Reshaping a nanobody against YwnH

The starting design was a 121-residue nanobody modelled against the putative phosphinothricin acetyltransferase YwnH, or possibly one domain of it. All structures and outcomes here were computed, and none rests on a binding measurement. Residues are numbered sequentially along each chain, without an antibody numbering scheme.

The target sequence: MTLRLAEHRDLEAVVAIYNSTIASRMVTADTEPVTPEDRMEWFSGHTESRPLYVAEDENGNVAAWISFETFYGRPAYNKTAEVSIYIDEACRGKGVGSYLLQEALRIAPNLGIRSLMAFIFGHNKPSLKLFEKHGFAEWGLFPGIAEMDGKRYDLKILGRELS

The starting nanobody: QVQLVESGGGLVQAGGSLRLSCAASGFDFSKAAAYWYRQAPGKEREWVAAITSSGSYIRYADSVKGRFTISRDNAKNTVYLQMNSLKPEDTAVYYCNVVEYFSFSRSIQYWGQGTQVTVSA

Computed backbone of the complex, before any changes:
Amino acid sequence: MTLRLAEHRDLEAVVAIYNSTIASRMVTADTEPVTPEDRMEWFSGHTESRPLYVAEDENGNVAAWISFETFYGRPAYNKTAEVSIYIDEACRGKGVGSYLLQEALRIAPNLGIRSLMAFIFGHNKPSLKLFEKHGFAEWGLFPGIAEMDGKRYDLKILGRELS
Amino acid sequence: QVQLVESGGGLVQAGGSLRLSCAASGFDFSKAAAYWYRQAPGKEREWVAAITSSGSYIRYADSVKGRFTISRDNAKNTVYLQMNSLKPEDTAVYYCNVVEYFSFSRSIQYWGQGTQVTVSA
């Protein structure tokens, strides 16, 4: 796995990886796929301080991505960021999640980030365990706020300070 | 209060041109992507064109490529759709949509009320 900054040519792959996670109902609240044009602005809005990285496998194919997002958009939160990690279905169980999260923890202080947060469904036990193993703690719980296929799910906020 | 107001629609003969405008107020337009959609009678709303907040990236639906041009003027808080070589199939209500993203799955978006475009044979 080779981590690099995303380039515009990666937009379709980034969207395809996100869409691959929808069917499980474990990762995202979206229940329908999104299109590259729907996310073109999100993609191009990443900056040096809030970057988007892609991870390439040994064949040069984009297999995962990690994004840093501005939290809430107000100046008081400028040192707080949301991190998101998405891994292609075919690459699960290969240590990619731990690698990307370790890289995020290495990168974030250099971006001026003091607090990292992740929004993870309460039933997504593998992701919760992964983040907790890397020093994230539960900072919040939104009980039952997501509804998919007639069922309600908790959303957890995991957080970690970096200084 | 946020407002999006489309204008420039009307009746035009096939082969003609129209320029649609969408004027935005009540928010920071320079941080939002802009889209044009259209809906013909009895059909679902369909995407037509997209432009990023900076104007650096633009995409079109295949049915309008080469005929329509999206542009924006952030100083005037306005997005445009120049429609050339119009066909009767382009007859629809045209909607302006603007979206500001905070993450992949979190956004704020607004829709205009639409402007009618009618292309006669």

The nanobody sat across an acidic target helix that includes E37, D38, R39, M40, E41 and W42. From CDR1, A33 rested on the target's E41, and Y35 hydrogen-bonded to the helix backbone. From CDR2, T52 and Y57 lay against M40, S53 hydrogen-bonded to E41, and R59 formed a salt bridge with the target's E12. CDR3 placed Y101 on the helix, F104 among aromatic target residues including Y18, W42 and W65, and R106 opposite the target's E82. Each step modified the current lead and was compared with it.

Step 1, I58L/Y101K, ranked lower. Position 58 in CDR2 only grazed the target's M40 with either side chain. Y101 had covered the target's R39, E41 and W42, whereas lysine kept the packing on E41 and a hydrogen bond to the D38 backbone but brought its positive charge close to R39. Repulsion and lost packing are plausible causes, although the two replacements were not separated.

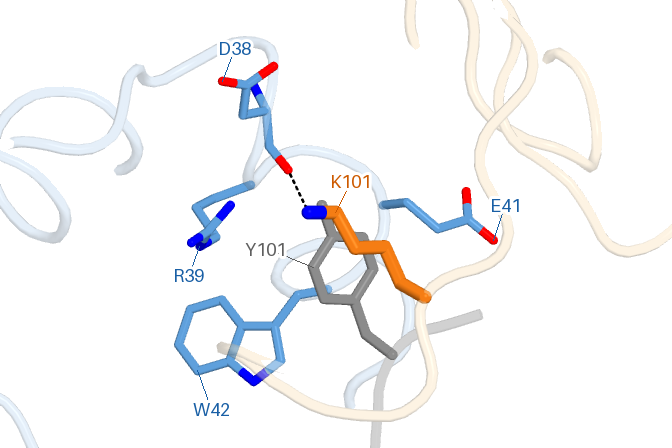
Y101K beside the target's D38, R39, E41 and W42, with the old side chain in gray, the new one in orange and target residues in blue. Here and below, any dashes link polar atoms that lie close in one sampled model; the discussion ignores those that don't recur across predictions.

With A33G, step 2 ranked higher and became the current lead. Losing the methyl group left this CDR1 position barely in contact with the target's E41, while the binder's A50 came to rest on M40. Glycine may have let the nanobody settle more comfortably against the helix.

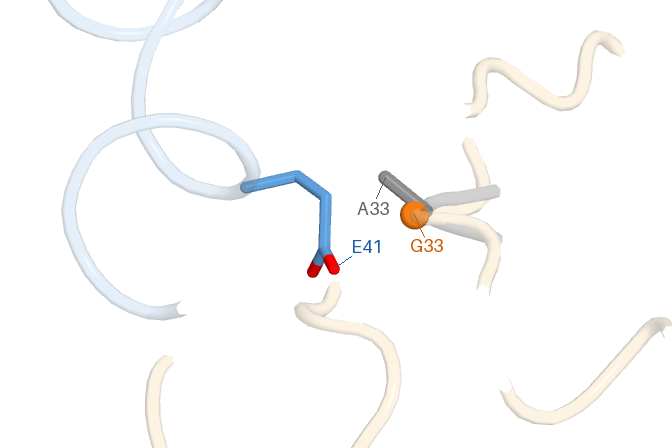
A33G next to the target's E41.

Step 3 tried G33T/F102L and ranked far lower. The complex could not be modelled with confidence, so there were no new contacts to interpret. F102 in CDR3 had only skimmed the target's E69 and T70. Crowding by the branched threonine near E41 is a reasonable suspicion, but this pair could not establish it.

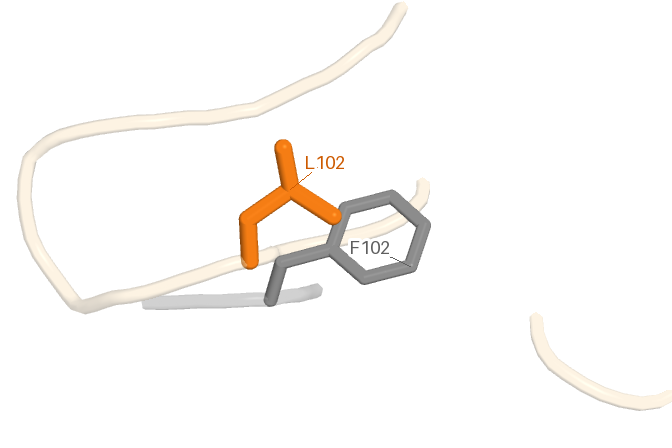
F102L, with no target residue near enough to draw.

Y101Q, in step 4, ranked lower. Glutamine still lay against the target's E41 and W42, but it lost the packing on R39 and the tyrosine's hydrogen bonds to R39 and the D38 backbone. Since a neutral replacement also fell short, the position seemed to need more than freedom from repulsion, perhaps the broad face of a ring.

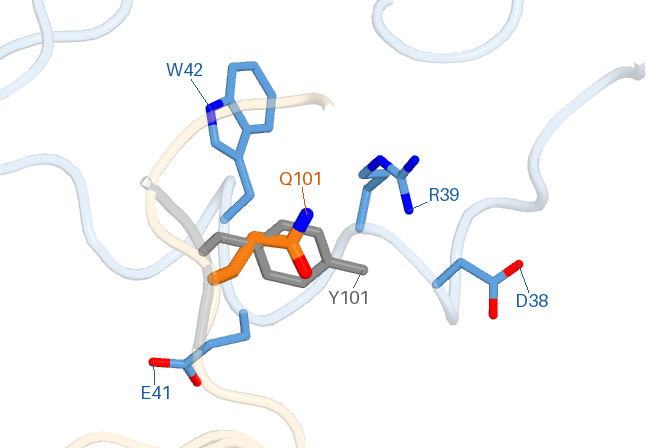
Y101Q among the target's D38, R39, E41 and W42.

Step 5 combined Y101F/F104P, ranked higher and was carried forward. F101 retained the packing on the target's R39, E41 and W42 without the tyrosine's hydrogen bonds, suggesting that the ring mattered more than the hydroxyl. P104 kept the backbone hydrogen bond to R39 and stayed on W42 and W65, trading its other packing for the target's S84 and Y86. The binder's S105 now met Y18. Proline fits well against aromatic rings and may have stiffened CDR3, though neither replacement can take the credit alone.

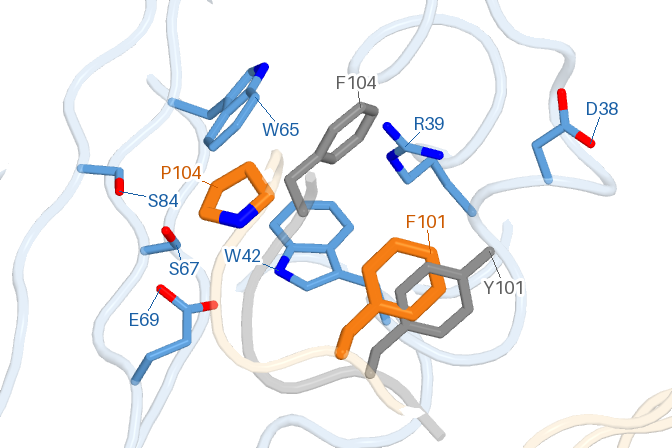
F104P and Y101F, with target residues including R39, W42, W65 and S84.

V99R left the ranking about level in step 6 and was not kept. Valine at this CDR3 position had hardly reached the target's E41, while arginine made a salt bridge with D38 and a hydrogen bond to its backbone. Meanwhile, the binder's Y57 slipped off S44. The new charge pair brought no net benefit, possibly because burying charges and restraining a long side chain carry costs of their own.

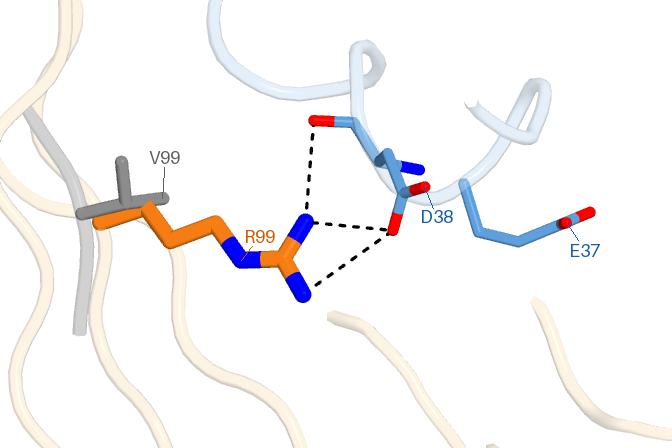
V99R near the target's E37 and D38.

In step 7, R59S also ranked about the same, and arginine stayed. Serine gave up salt bridges with the target's E12 and E37, retaining only the packing on M40. Those bridges looked substantial but apparently contributed little, as is common for charge pairs that compete with water.

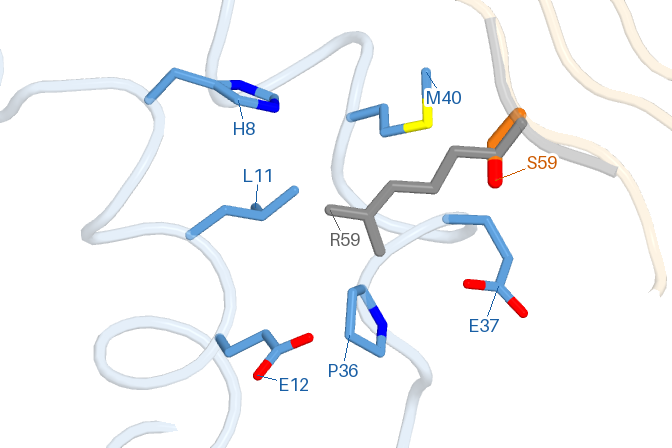
R59S with surrounding target residues, including E12, E37 and M40.

Step 8 made F102Q, which ranked level with the current lead and was set aside. Both side chains merely brushed the target's E69, T70 and E82. The tolerance of such a different residue suggested a peripheral position, and made threonine at 33 the likelier problem in step 3.

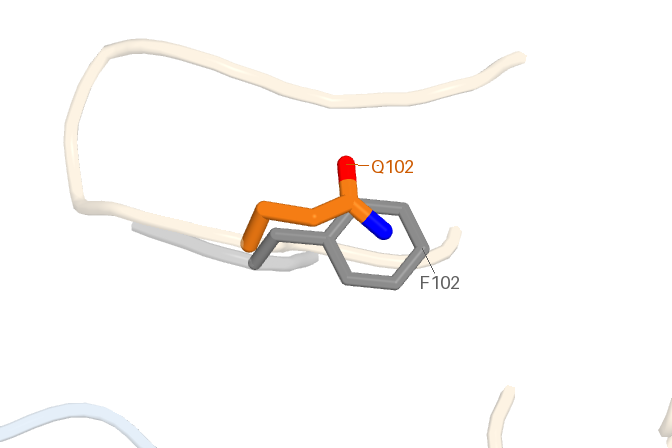
F102Q, with no target residue within drawing range.

R106K ranked lower in step 9. Arginine had formed a salt bridge with the target's E82, which lysine scarcely reached. Positive charge alone was not enough here, so arginine's extra length and forked hydrogen-bonding tip probably mattered.

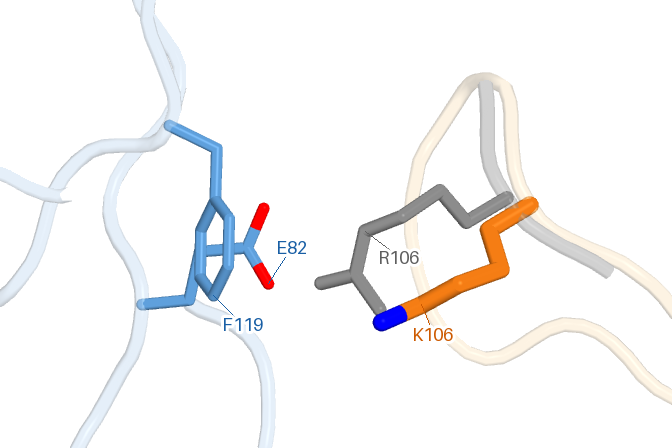
R106K beside the target's E82 and F119.

Step 10, Y57G/S105R, ranked lower. R105 left the target's Y18 for T28 and F119, making a salt bridge with E82 and a hydrogen bond to the F119 backbone. G57 lost the tyrosine's packing on the target's H8 and S44. That loss may have outweighed the gains, or the new arginine may itself have been a poor fit.

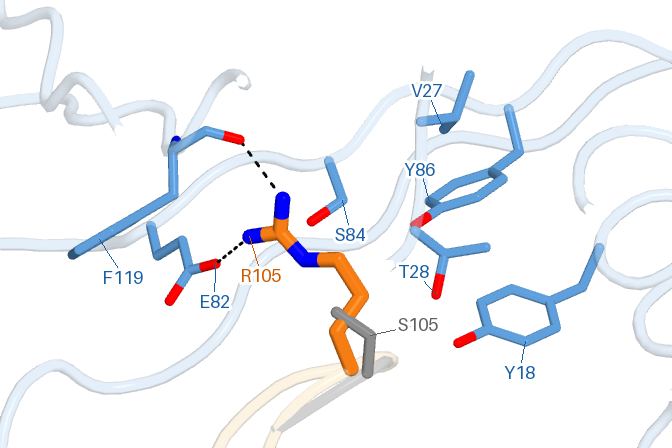
S105R among target residues including Y18, T28, E82 and F119.

The replacement in step 11, S105D, ranked higher and joined the current lead. Aspartate preserved the contact with the target's Y18 and reached a neighboring target loop, packing on T28 and hydrogen-bonding to T28 and the A29 backbone. A short carboxylate is well suited to accepting hydrogen bonds from hydroxyl and backbone NH groups, and it probably gave CDR3 another anchor.

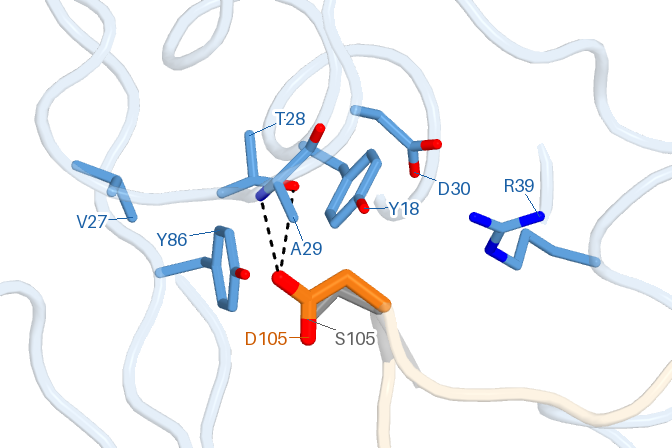
S105D with target residues including Y18, T28 and A29.

Step 12 introduced S53A/R59N/R106N and ranked far lower. A53 kept its backbone hydrogen bond to the target's E41 but lost the one from the side chain. N59 dropped the salt bridges with E12 and E37, and N106 no longer held E82 or any other target residue. Because serine had been tolerated at 59, the losses at 53 and 106 were the stronger suspects.

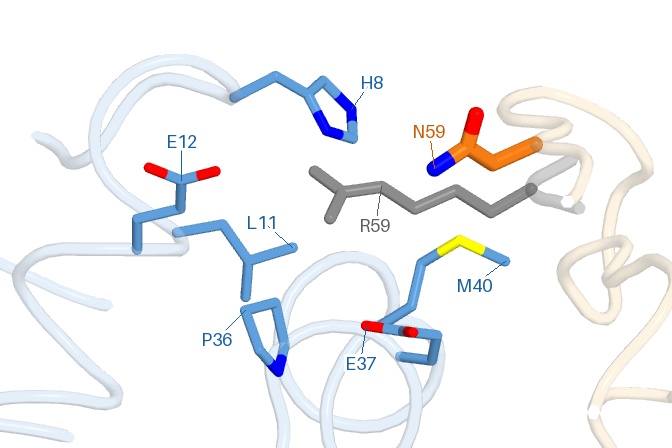
R59N near target residues including E12, E37 and M40.

G33Y/D105N ranked far lower in step 13, and the model gave no reliable binding arrangement. Tyrosine put a large ring where glycine had sat next to the target's E41, while asparagine removed the charge facing the T28 loop. Crowding at 33 would fit the earlier results, but the effects could not be told apart.

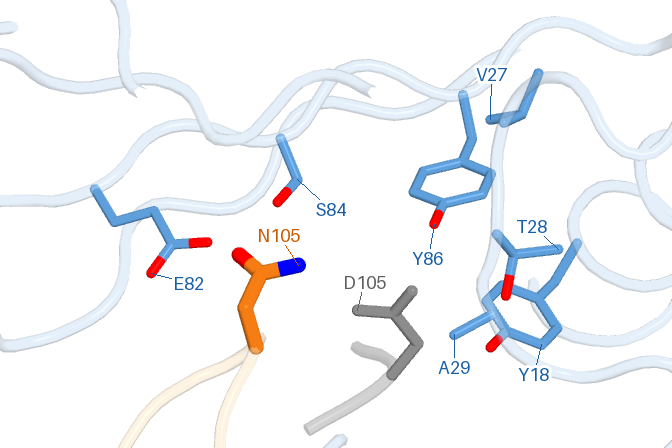
D105N, with the variant laid onto the earlier design's pose, near target residues including Y18, T28 and A29.

In step 14, Y35A/Y57F/R106H ranked far lower. A35 lost both the packing and the backbone hydrogen bond at the target's E37, and H106 lost the salt bridge with E82. F57 remained on the target's H8 and exchanged S44 for L11 and M40. Releasing contacts in both CDR1 and CDR3 probably did more harm than removing the hydroxyl at 57.

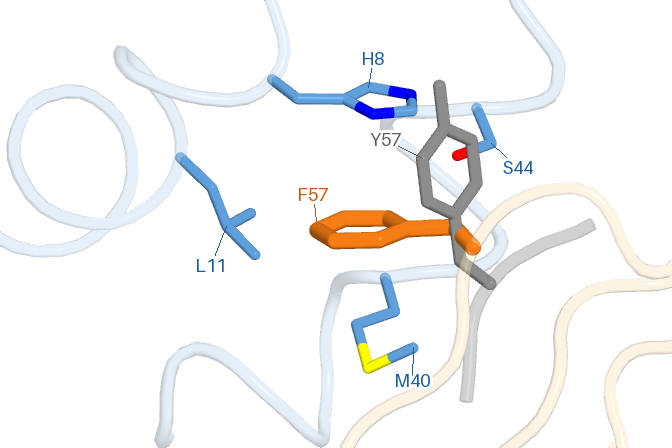
Y57F among the target's H8, L11, M40 and S44.

Step 15 brought A32L/Y57K/R106G, which ranked far lower and left the nanobody's placement uncertain. It added bulk in CDR1 near the target's E41, put a positive charge where the ring had met H8 and S44, and removed the partner of E82. Any of these could have contributed, and there were no dependable contacts to distinguish them.

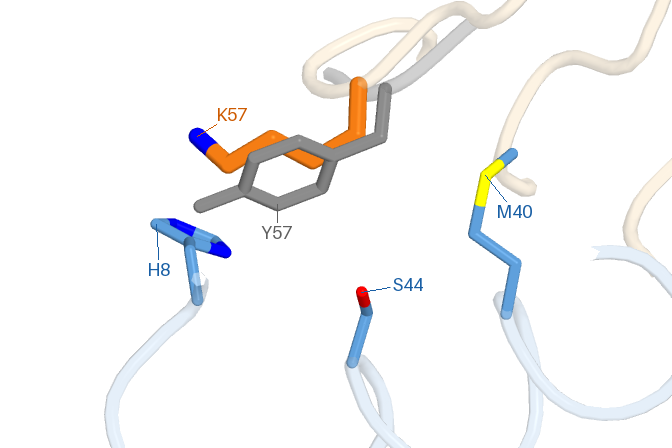
Y57K beside the target's H8, M40 and S44.

T52S, in step 16, ranked lower. Threonine had packed against the target's M40, whereas serine only grazed M40, E41 and S44. New packing of the binder's Y57 on M40 and R106 on F119 did not compensate. The threonine methyl group seemed to supply a useful nonpolar contact with the methionine.

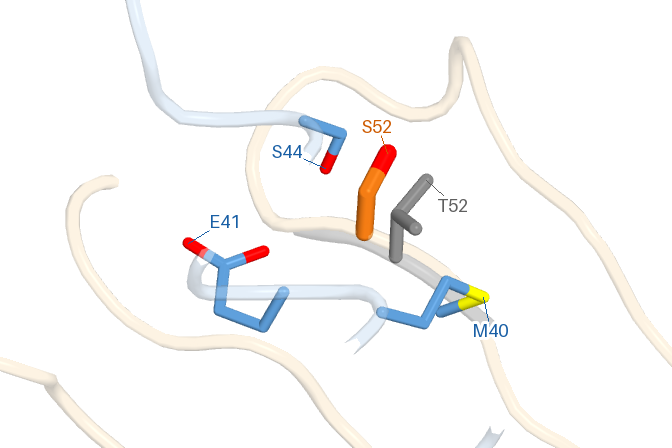
T52S near the target's M40, E41 and S44.

Step 17 restored the starting residue with G33A and ranked lower. Alanine again pressed against the target's E41, and the binder's Y57 gained contact with M40. Glycine had now outranked alanine in two backgrounds, suggesting that even a methyl group was unwelcome here despite the added contact.

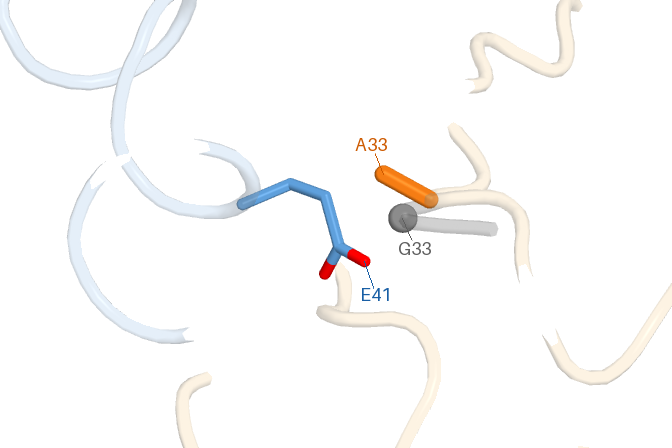
G33A next to the target's E41.

Y57D/I58V/Q109E ranked higher in step 18 and became the current lead. D57 hydrogen-bonded to the target's H8 and packed on H8 and M40, while the binder's R106 gained packing on F119. V58 remained marginal, and position 109 had no steady target contact before or after. Pairing a carboxylate with the histidine is the most visible explanation, but the aspartate was never tested alone.

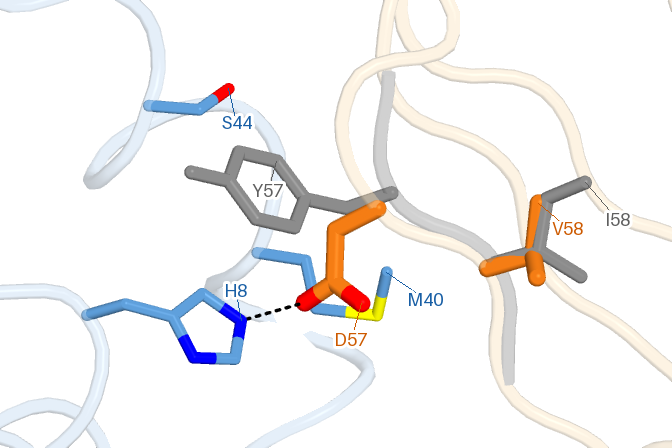
Y57D and I58V, with the target's H8, M40 and S44.

That design was the best overall, carrying A33G/Y57D/I58V/Y101F/F104P/S105D/Q109E. It ranked far higher than the start, and its interface was predicted with confidence.

The final nanobody: QVQLVESGGGLVQAGGSLRLSCAASGFDFSKAGAYWYRQAPGKEREWVAAITSSGSDVRYADSVKGRFTISRDNAKNTVYLQMNSLKPEDTAVYYCNVVEFFSPDRSIEYWGQGTQVTVSA

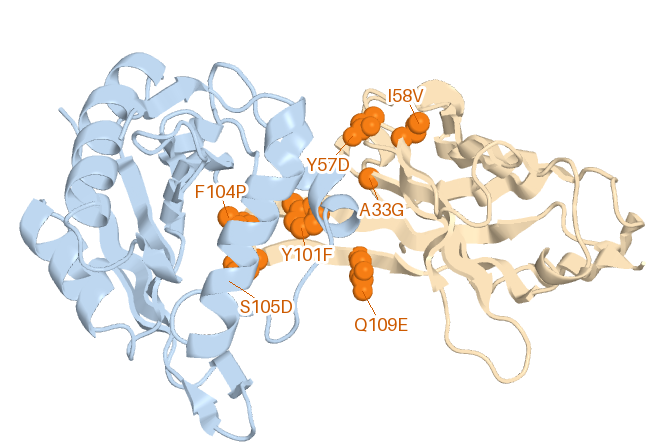
The whole final complex, with the target in pale blue, the binder in pale orange and side chains that differ from the start as orange spheres.

For this target, the predictions favor a close fit along the E37 to W42 helix. On the binder, that means glycine at 33, threonine at 52 against M40, and an aromatic ring at 101 over R39, E41 and W42. The binder's Y35 and S53 supplied hydrogen bonds to the helix, though their removal was tested only in combinations. In CDR3, the predictions favor aspartate at 105 for the target's T28 loop and arginine at 106 for E82. Proline at 104 against the aromatic cluster and aspartate at 57 beside the target's H8 also appear favorable, with evidence only from combined replacements.

The predictions argue against adding a side chain at binder position 33, putting a flexible polar residue at 101, or shortening 52 or 106. Positions 59, 99 and 102 tolerated the single replacements tried. Charge pairing on this acidic surface depended on location: the modelled salt bridge with the target's E82 appeared worth protecting, while those with E12, E37 and D38 made little difference.